Designing a minibinder against a SpoVG family protein

An exposed strand edge beside a hydrophobic patch poses a double chemical problem: backbone groups need hydrogen-bond partners once water is displaced, while nonpolar side chains need a surface of matching shape. Such a site lay on the septation protein SpoVG family protein from Candidatus Pseudoruminococcus, the target of a 75-residue minibinder.

Target sequence: MTITDIVIETEEVQNAKPQRRLAKARIVIDGSLKINDIQILKNNKRMFVEFPCPQGNSSNPYIIPLNRNIRAYIEREIIGKYLSERKWHNDMS

Starting binder sequence: MKPKISLDPKKGLEINFDNPNGSEILTDIFALVYEAYKKNGGKISKPQLKSLEILAEFVPSKELEKLVEEIKKKQ

Predicted structure:
Amino acid sequence: MTITDIVIETEEVQNAKPQRRLAKARIVIDGSLKINDIQILKNNKRMFVEFPCPQGNSSNPYIIPLNRNIRAYIEREIIGKYLSERKWHNDMS
Amino acid sequence: MKPKISLDPKKGLEINFDNPNGSEILTDIFALVYEAYKKNGGKISKPQLKSLEILAEFVPSKELEKLVEEIKKKQ
């Protein structure tokens, strides 16, 4: 199982909670499954992703990798892409 | 509002969750598979089948597992 495409949509919305949404991501897995609306977030300790969930129910996502290693892989690749794009934009400014 | 879902013969399954109201995605996906079957003479493309196999790693459903195995057996 390989992520074949990642697109980052930067969107910084500062809300009242300690978590801050930094961006959204779209991914393609093995060229055949495209998942939109994965969120990239940051709290005081770390950056992480949230898979799509019903409004008001983040503990029950519509879709999430059932295997913990696949979840970690996808999270690492999405966050890595986000940070790489921010470094590129900062270097260009 | 329900997730927007498409099942394309070349690109496979795409799921867009923009502002959904908690509906299960599997019902819509099964309907799309059935319609693809009807449109394509009882066949599902390799990208479509692959996307369903991958989806089974993300959604715990015996019905999805059975559907994937039925498609493999028939094709």

Nothing was measured at the bench, and all structures and effects on binding were a model's predictions. Each variant carried mutations in the best binder so far, called the parent sequence.

The first variant changed serine 51 to valine in the binder's second helix, where the serine rested against target Ser32 and Leu33. Predicted affinity fell sharply, and the mutation was dropped. No reliable bound structure emerged, but the branched valine may have been too bulky for this close approach.

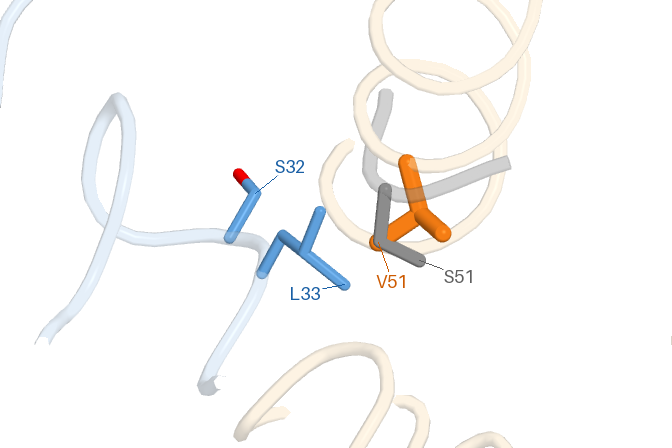
Serine 51 to valine near target Ser32 and Leu33, with the old side chain in gray, the new one in orange and target residues in blue. Only one of the repeated predictions is pictured each time, with dashes for its possible hydrogen bonds; only those that persist from model to model count as bonds in the text.

Further along that helix came phenylalanine 58 to leucine. The ring had lain among target Met1, Ile29, Ile35, Ile63, Ile64, Pro65 and Ile74. This variant underperformed badly in silico and was discarded. The model could not place it with confidence, perhaps because leucine lacks the broad, flat surface that spanned this hydrophobic pocket.

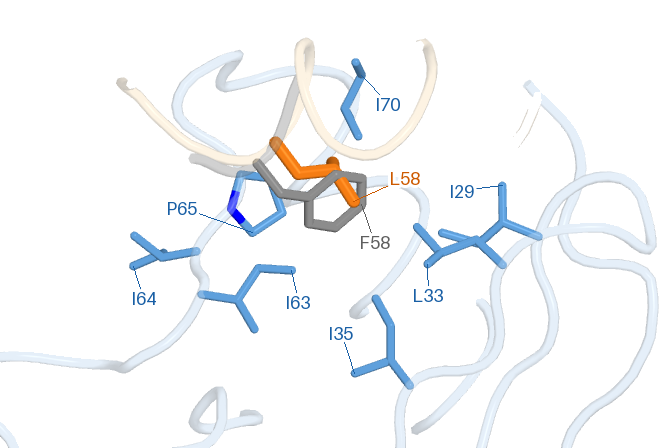
Phenylalanine 58 to leucine among target Ile29, Ile35, Ile63 and their neighbors.

Glycine 22 to serine was paired with isoleucine 54 to phenylalanine. The glycine, in the first helix, hydrogen-bonded through its backbone to target Tyr62, while the isoleucine, in the second, touched target Ile29, Asp30 and Leu33. The pair came out far behind in the prediction, and neither was kept. No trustworthy complex was obtained. Crowding by the new ring was plausible, but either mutation could have been responsible.

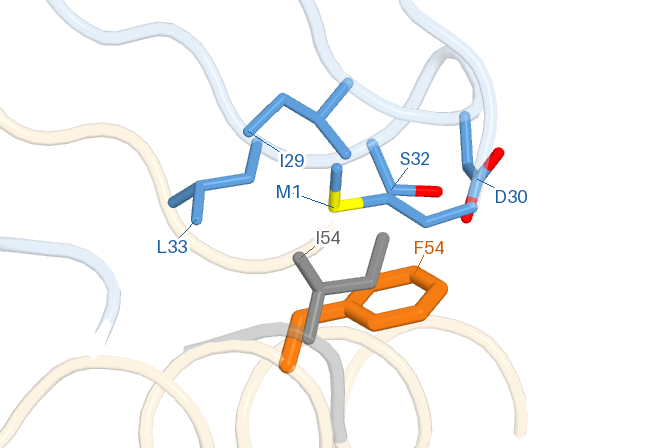
Isoleucine 54 to phenylalanine near target Ile29, Asp30 and Leu33.

Glycine 22 to proline altered that same partner of target Tyr62 on its own. Predicted affinity rose, and this became the parent sequence. Proline, which has no amide hydrogen, lost the bond and only grazed the tyrosine, but binder Ile25 now leaned on it. Binder Asn16 gained a hydrogen bond to target Asn36, while binder Glu14 lost its salt bridge to target Lys34. The rigid proline may have steadied the start of the helix.

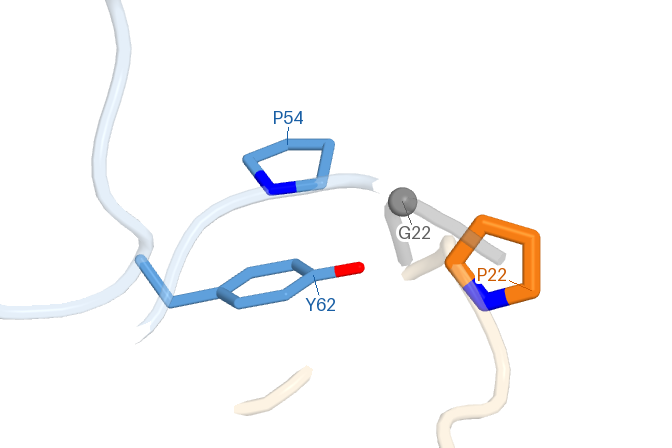
Glycine 22 to proline near target Pro54 and Tyr62.

Lysine 50 to arginine replaced a second-helix residue lying against target Asp30 and Ser32. The prediction was about level, so the parent sequence stood. Arginine kept both contacts and formed a salt bridge with the aspartate, and binder Ile54 reached target Met1. The cost of stripping water from the charges may have offset their attraction.

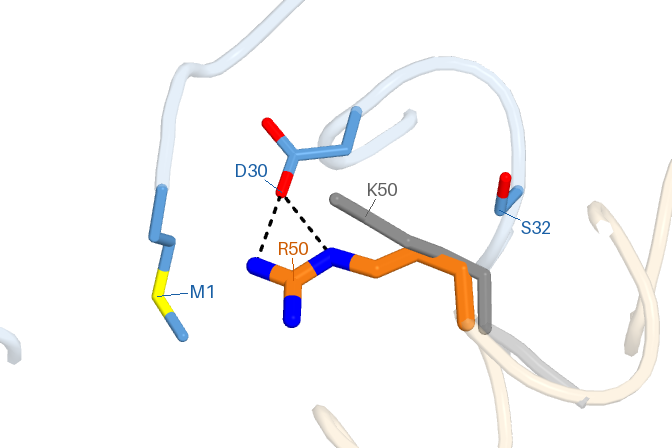
Lysine 50 to arginine near target Met1, Asp30 and Ser32.

Another variant combined glutamate 14 to alanine, proline 47 to tyrosine and lysine 50 to methionine. The glutamate, on the binder's strand, touched target Lys34 and hydrogen-bonded to Asn36. In the second helix, the proline skimmed target Ser32 and the lysine met Asp30 and Ser32. The combination underperformed by a wide margin in silico and was rejected. The glutamate's hydrogen bond and the contact with target Asp30 vanished, and binder Ile25 left target Tyr62. These losses probably added up, though their shares could not be separated.

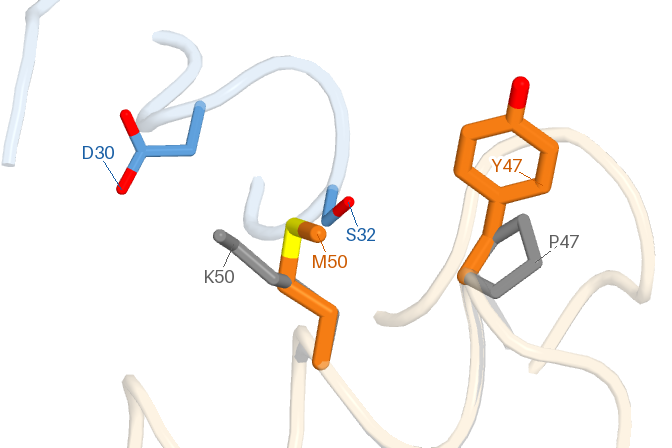
Lysine 50 to methionine and proline 47 to tyrosine near target Asp30 and Ser32.

Proline 20 to lysine changed a loop residue that only brushed target Tyr62. Predicted affinity fell, and proline stayed. The lysine's backbone hydrogen-bonded to the tyrosine, and binder Glu14 regained its salt bridge to target Lys34, so the contacts did not explain the decline. A more flexible loop was one possible cause.

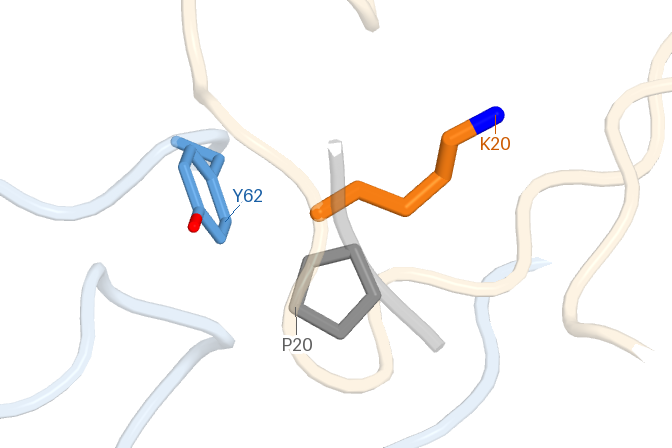
Proline 20 to lysine beside target Tyr62.

Isoleucine 15 to threonine, isoleucine 25 to valine and phenylalanine 58 to isoleucine were then tried together. The original residues respectively paired with the backbone of target Lys34 and Asn36, touched target Tyr62 and filled the hydrophobic pocket. In the prediction this variant came out far behind, and it was set aside. Its placement was uncertain. All three mutations trimmed nonpolar surface, a possible common cause.

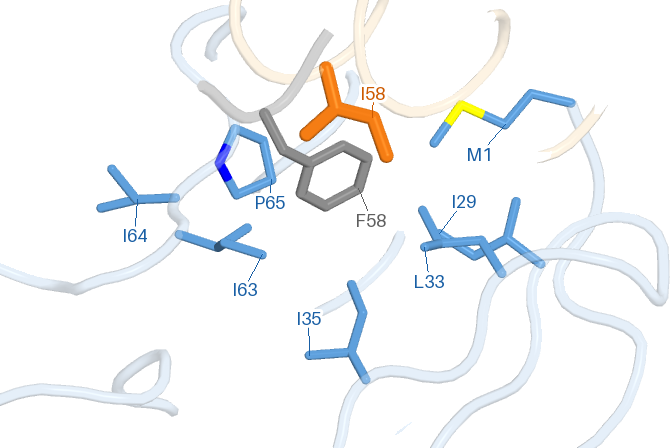
Phenylalanine 58 to isoleucine among target Met1, Ile29, Ile35, Ile63 and their neighbors.

Asparagine 19 to alanine was combined with isoleucine 25 to phenylalanine and lysine 50 to arginine. The loop asparagine had no lasting target contact, the isoleucine touched target Tyr62, and the lysine met target Asp30 and Ser32. The variant outperformed the parent sequence in silico, and all three mutations were carried forward. The new ring lay against the tyrosine, the arginine again bridged to the aspartate, and target Met1 touched binder Ile54 in place of Glu57. Since arginine alone had changed little, the gain probably required one or both of the other mutations, perhaps through aromatic packing.

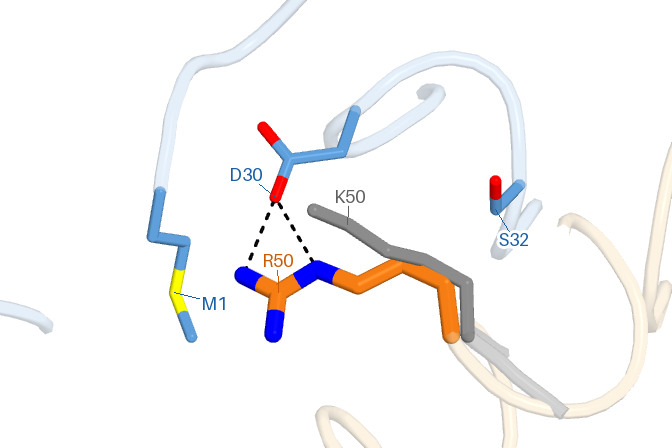
Lysine 50 to arginine with target Met1, Asp30 and Ser32.

Next came glutamate 57 to glutamine with phenylalanine 58 to tryptophan. These helix neighbors made backbone hydrogen bonds to target Leu66 and Ile64 respectively, with the ring in the pocket. Predicted affinity fell, and the pair was dropped. Both bonds and the pocket contacts persisted, and binder Val59 gained contact with target Ile63, leaving no obvious explanation. The larger indole may have fitted with some strain.

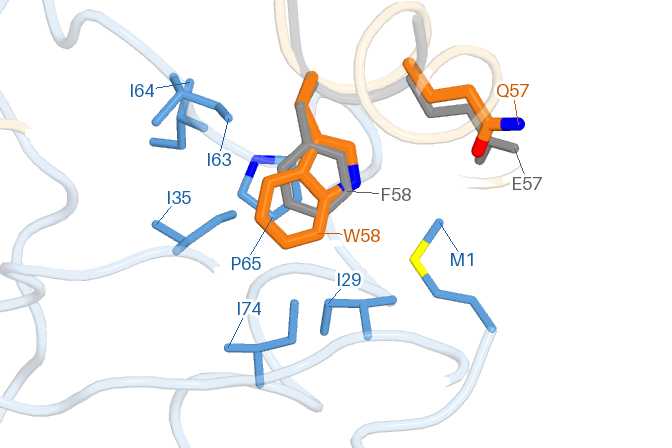
Phenylalanine 58 to tryptophan and glutamate 57 to glutamine near target Met1, Ile29, Ile63, Ile64 and Pro65.

Isoleucine 15 to leucine was also tried with glutamate 57 to glutamine. Both old residues engaged through their backbones, the first with target Lys34 and Asn36, the second with target Leu66. This pair came out ahead in the prediction and entered the parent sequence. Those bonds held, and the leucine side chain reached target Leu33. Binder Phe17, Ala19 and Pro22 gained contacts with target Ile35, Tyr62 and Asn60 respectively, while binder Ile54 left target Met1. Target Asp37 lost a hydrogen bond with binder Phe17 but was no longer close to the like charge of binder Asp18. Closer packing and less repulsion could explain the gain, although neither mutation was tested alone.

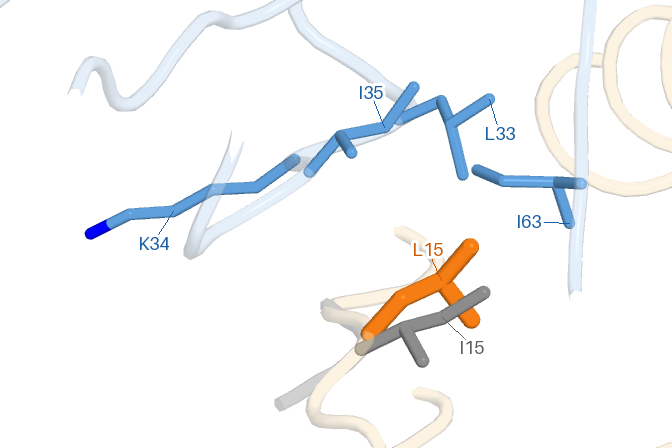
Isoleucine 15 to leucine near target Leu33, Lys34, Ile35 and Ile63.

A further variant joined leucine 13 to phenylalanine, phenylalanine 25 to tyrosine and phenylalanine 58 to threonine. The strand leucine had paired with target Ser32 and Lys34 and touched Leu33, binder Phe25 had covered target Tyr62 and Ile63, and binder Phe58 had occupied the pocket. The set underperformed in silico and was not retained. Position 13 kept only its bond to target Lys34, and the new tyrosine hydrogen-bonded to the backbone of target Tyr62 but left Ile63. Threonine reached only the target's Ile63 to Pro65 stretch. Lost hydrophobic packing probably outweighed the new polar contacts.

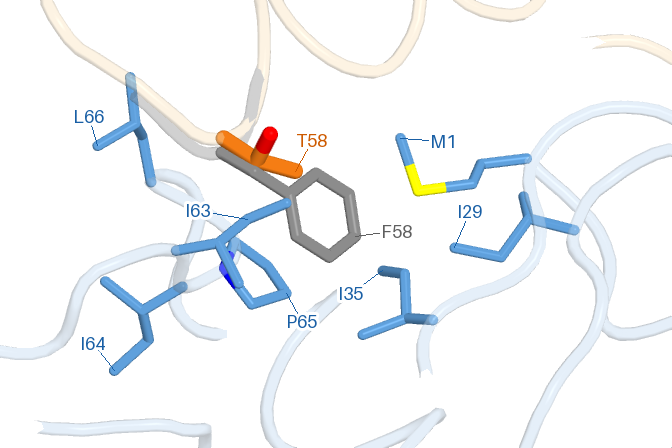
Phenylalanine 58 to threonine near target Ile29, Ile35, Ile63, Ile64 and Pro65.

Leucine 15 to alanine accompanied leucine 55 to isoleucine. The former sat against target Leu33, while the latter, in the second helix, lightly touched target Leu33 and Ile63. Predicted affinity fell steeply, so both leucines stayed. Alanine preserved the strand pairing and isoleucine packed more firmly, but binder positions 15, 17, 22 and 25 lost packing against target Leu33, Ile35, Asn60 and Tyr62 respectively. This suggested that a bulky side chain at 15 helped organize its neighbors.

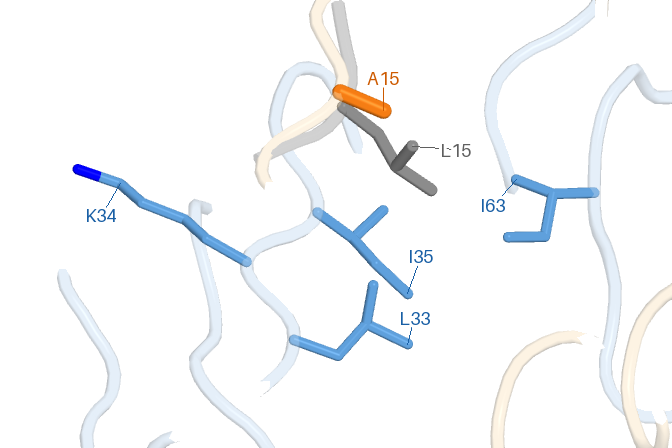
Leucine 15 to alanine near target Leu33, Lys34, Ile35 and Ile63.

Glutamate 69 to lysine reversed a charge in the third helix, at a position with no persistent target contact. Predicted affinity hardly moved, and the glutamate was retained. The lysine found no partner either, presumably being too far away.

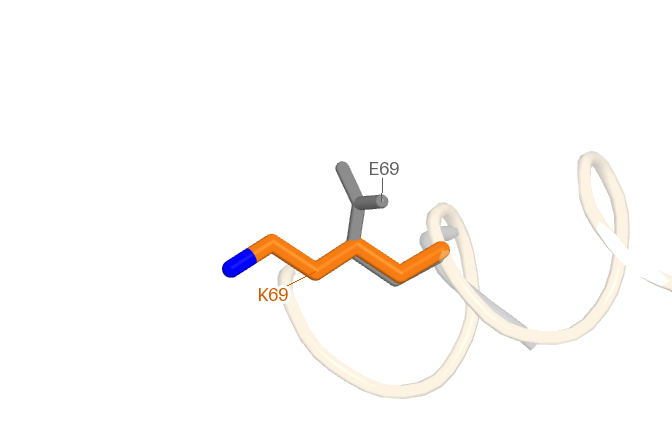
Glutamate 69 to lysine, with no target residue close enough to draw.

Lysine 10 to glutamate in a loop, isoleucine 29 to valine in the first helix and proline 60 to asparagine in another loop came together. Only the proline had steadily touched the target, at Leu66. The variant roughly tied in silico and was not adopted. Asparagine kept that contact, suggesting a tolerant position, and a restored salt bridge from binder Glu14 to target Lys34 brought no evident net benefit.

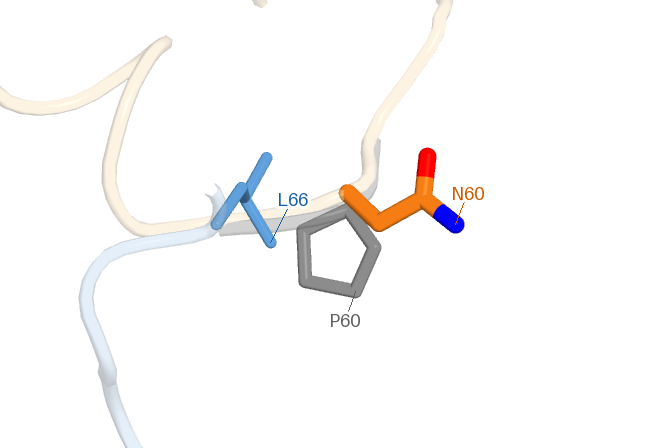
Proline 60 to asparagine beside target Leu66.

Serine 61 to aspartate changed a loop residue without a stable partner on the target. The prediction was essentially unchanged, as was the parent sequence. Aspartate likewise made no steady contact and probably faced solvent.

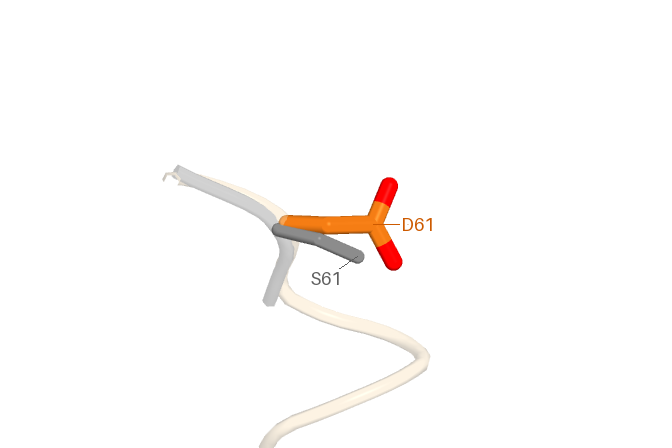
Serine 61 to aspartate, with no target residue near enough to show.

The best design came out far ahead of the start in the prediction, with a confidently modelled interface. It carried isoleucine 15 to leucine, asparagine 19 to alanine, glycine 22 to proline, isoleucine 25 to phenylalanine, lysine 50 to arginine and glutamate 57 to glutamine.

Final binder sequence: MKPKISLDPKKGLELNFDAPNPSEFLTDIFALVYEAYKKNGGKISKPQLRSLEILAQFVPSKELEKLVEEIKKKQ

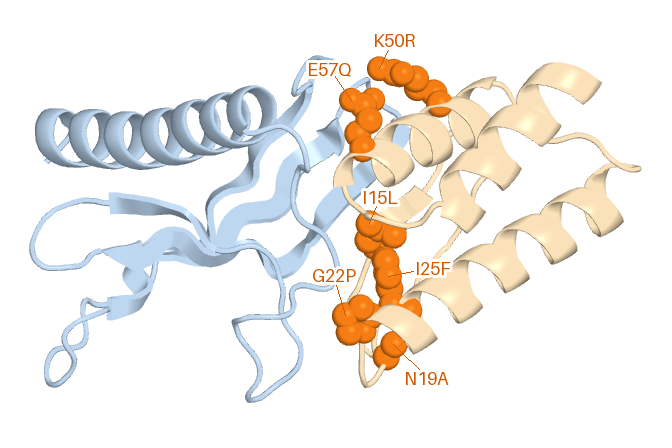
The final complex, with the target in pale blue, the binder in pale orange and side chains that differ from the start as orange spheres.

The predictions favored a binder whose residues 13 to 15 paired with the target backbone at Ser32, Lys34 and Asn36, with leucines at 13 and 15 covering target Leu33. In the binder's second helix they favored phenylalanine at 58 for the hydrophobic pocket and a small serine at 51, with isoleucine at 54 supported less directly. Around target Tyr62 they favored binder prolines at 20 and 22 and, as part of a combination, phenylalanine at 25. Extra salt bridges and charge changes away from the interface offered little. The changes to avoid, on this computed evidence, were replacing the phenyl ring at 58, putting a branched residue at 51 and, less certainly, shrinking the side chain at 15 or trading nonpolar packing for polar contacts.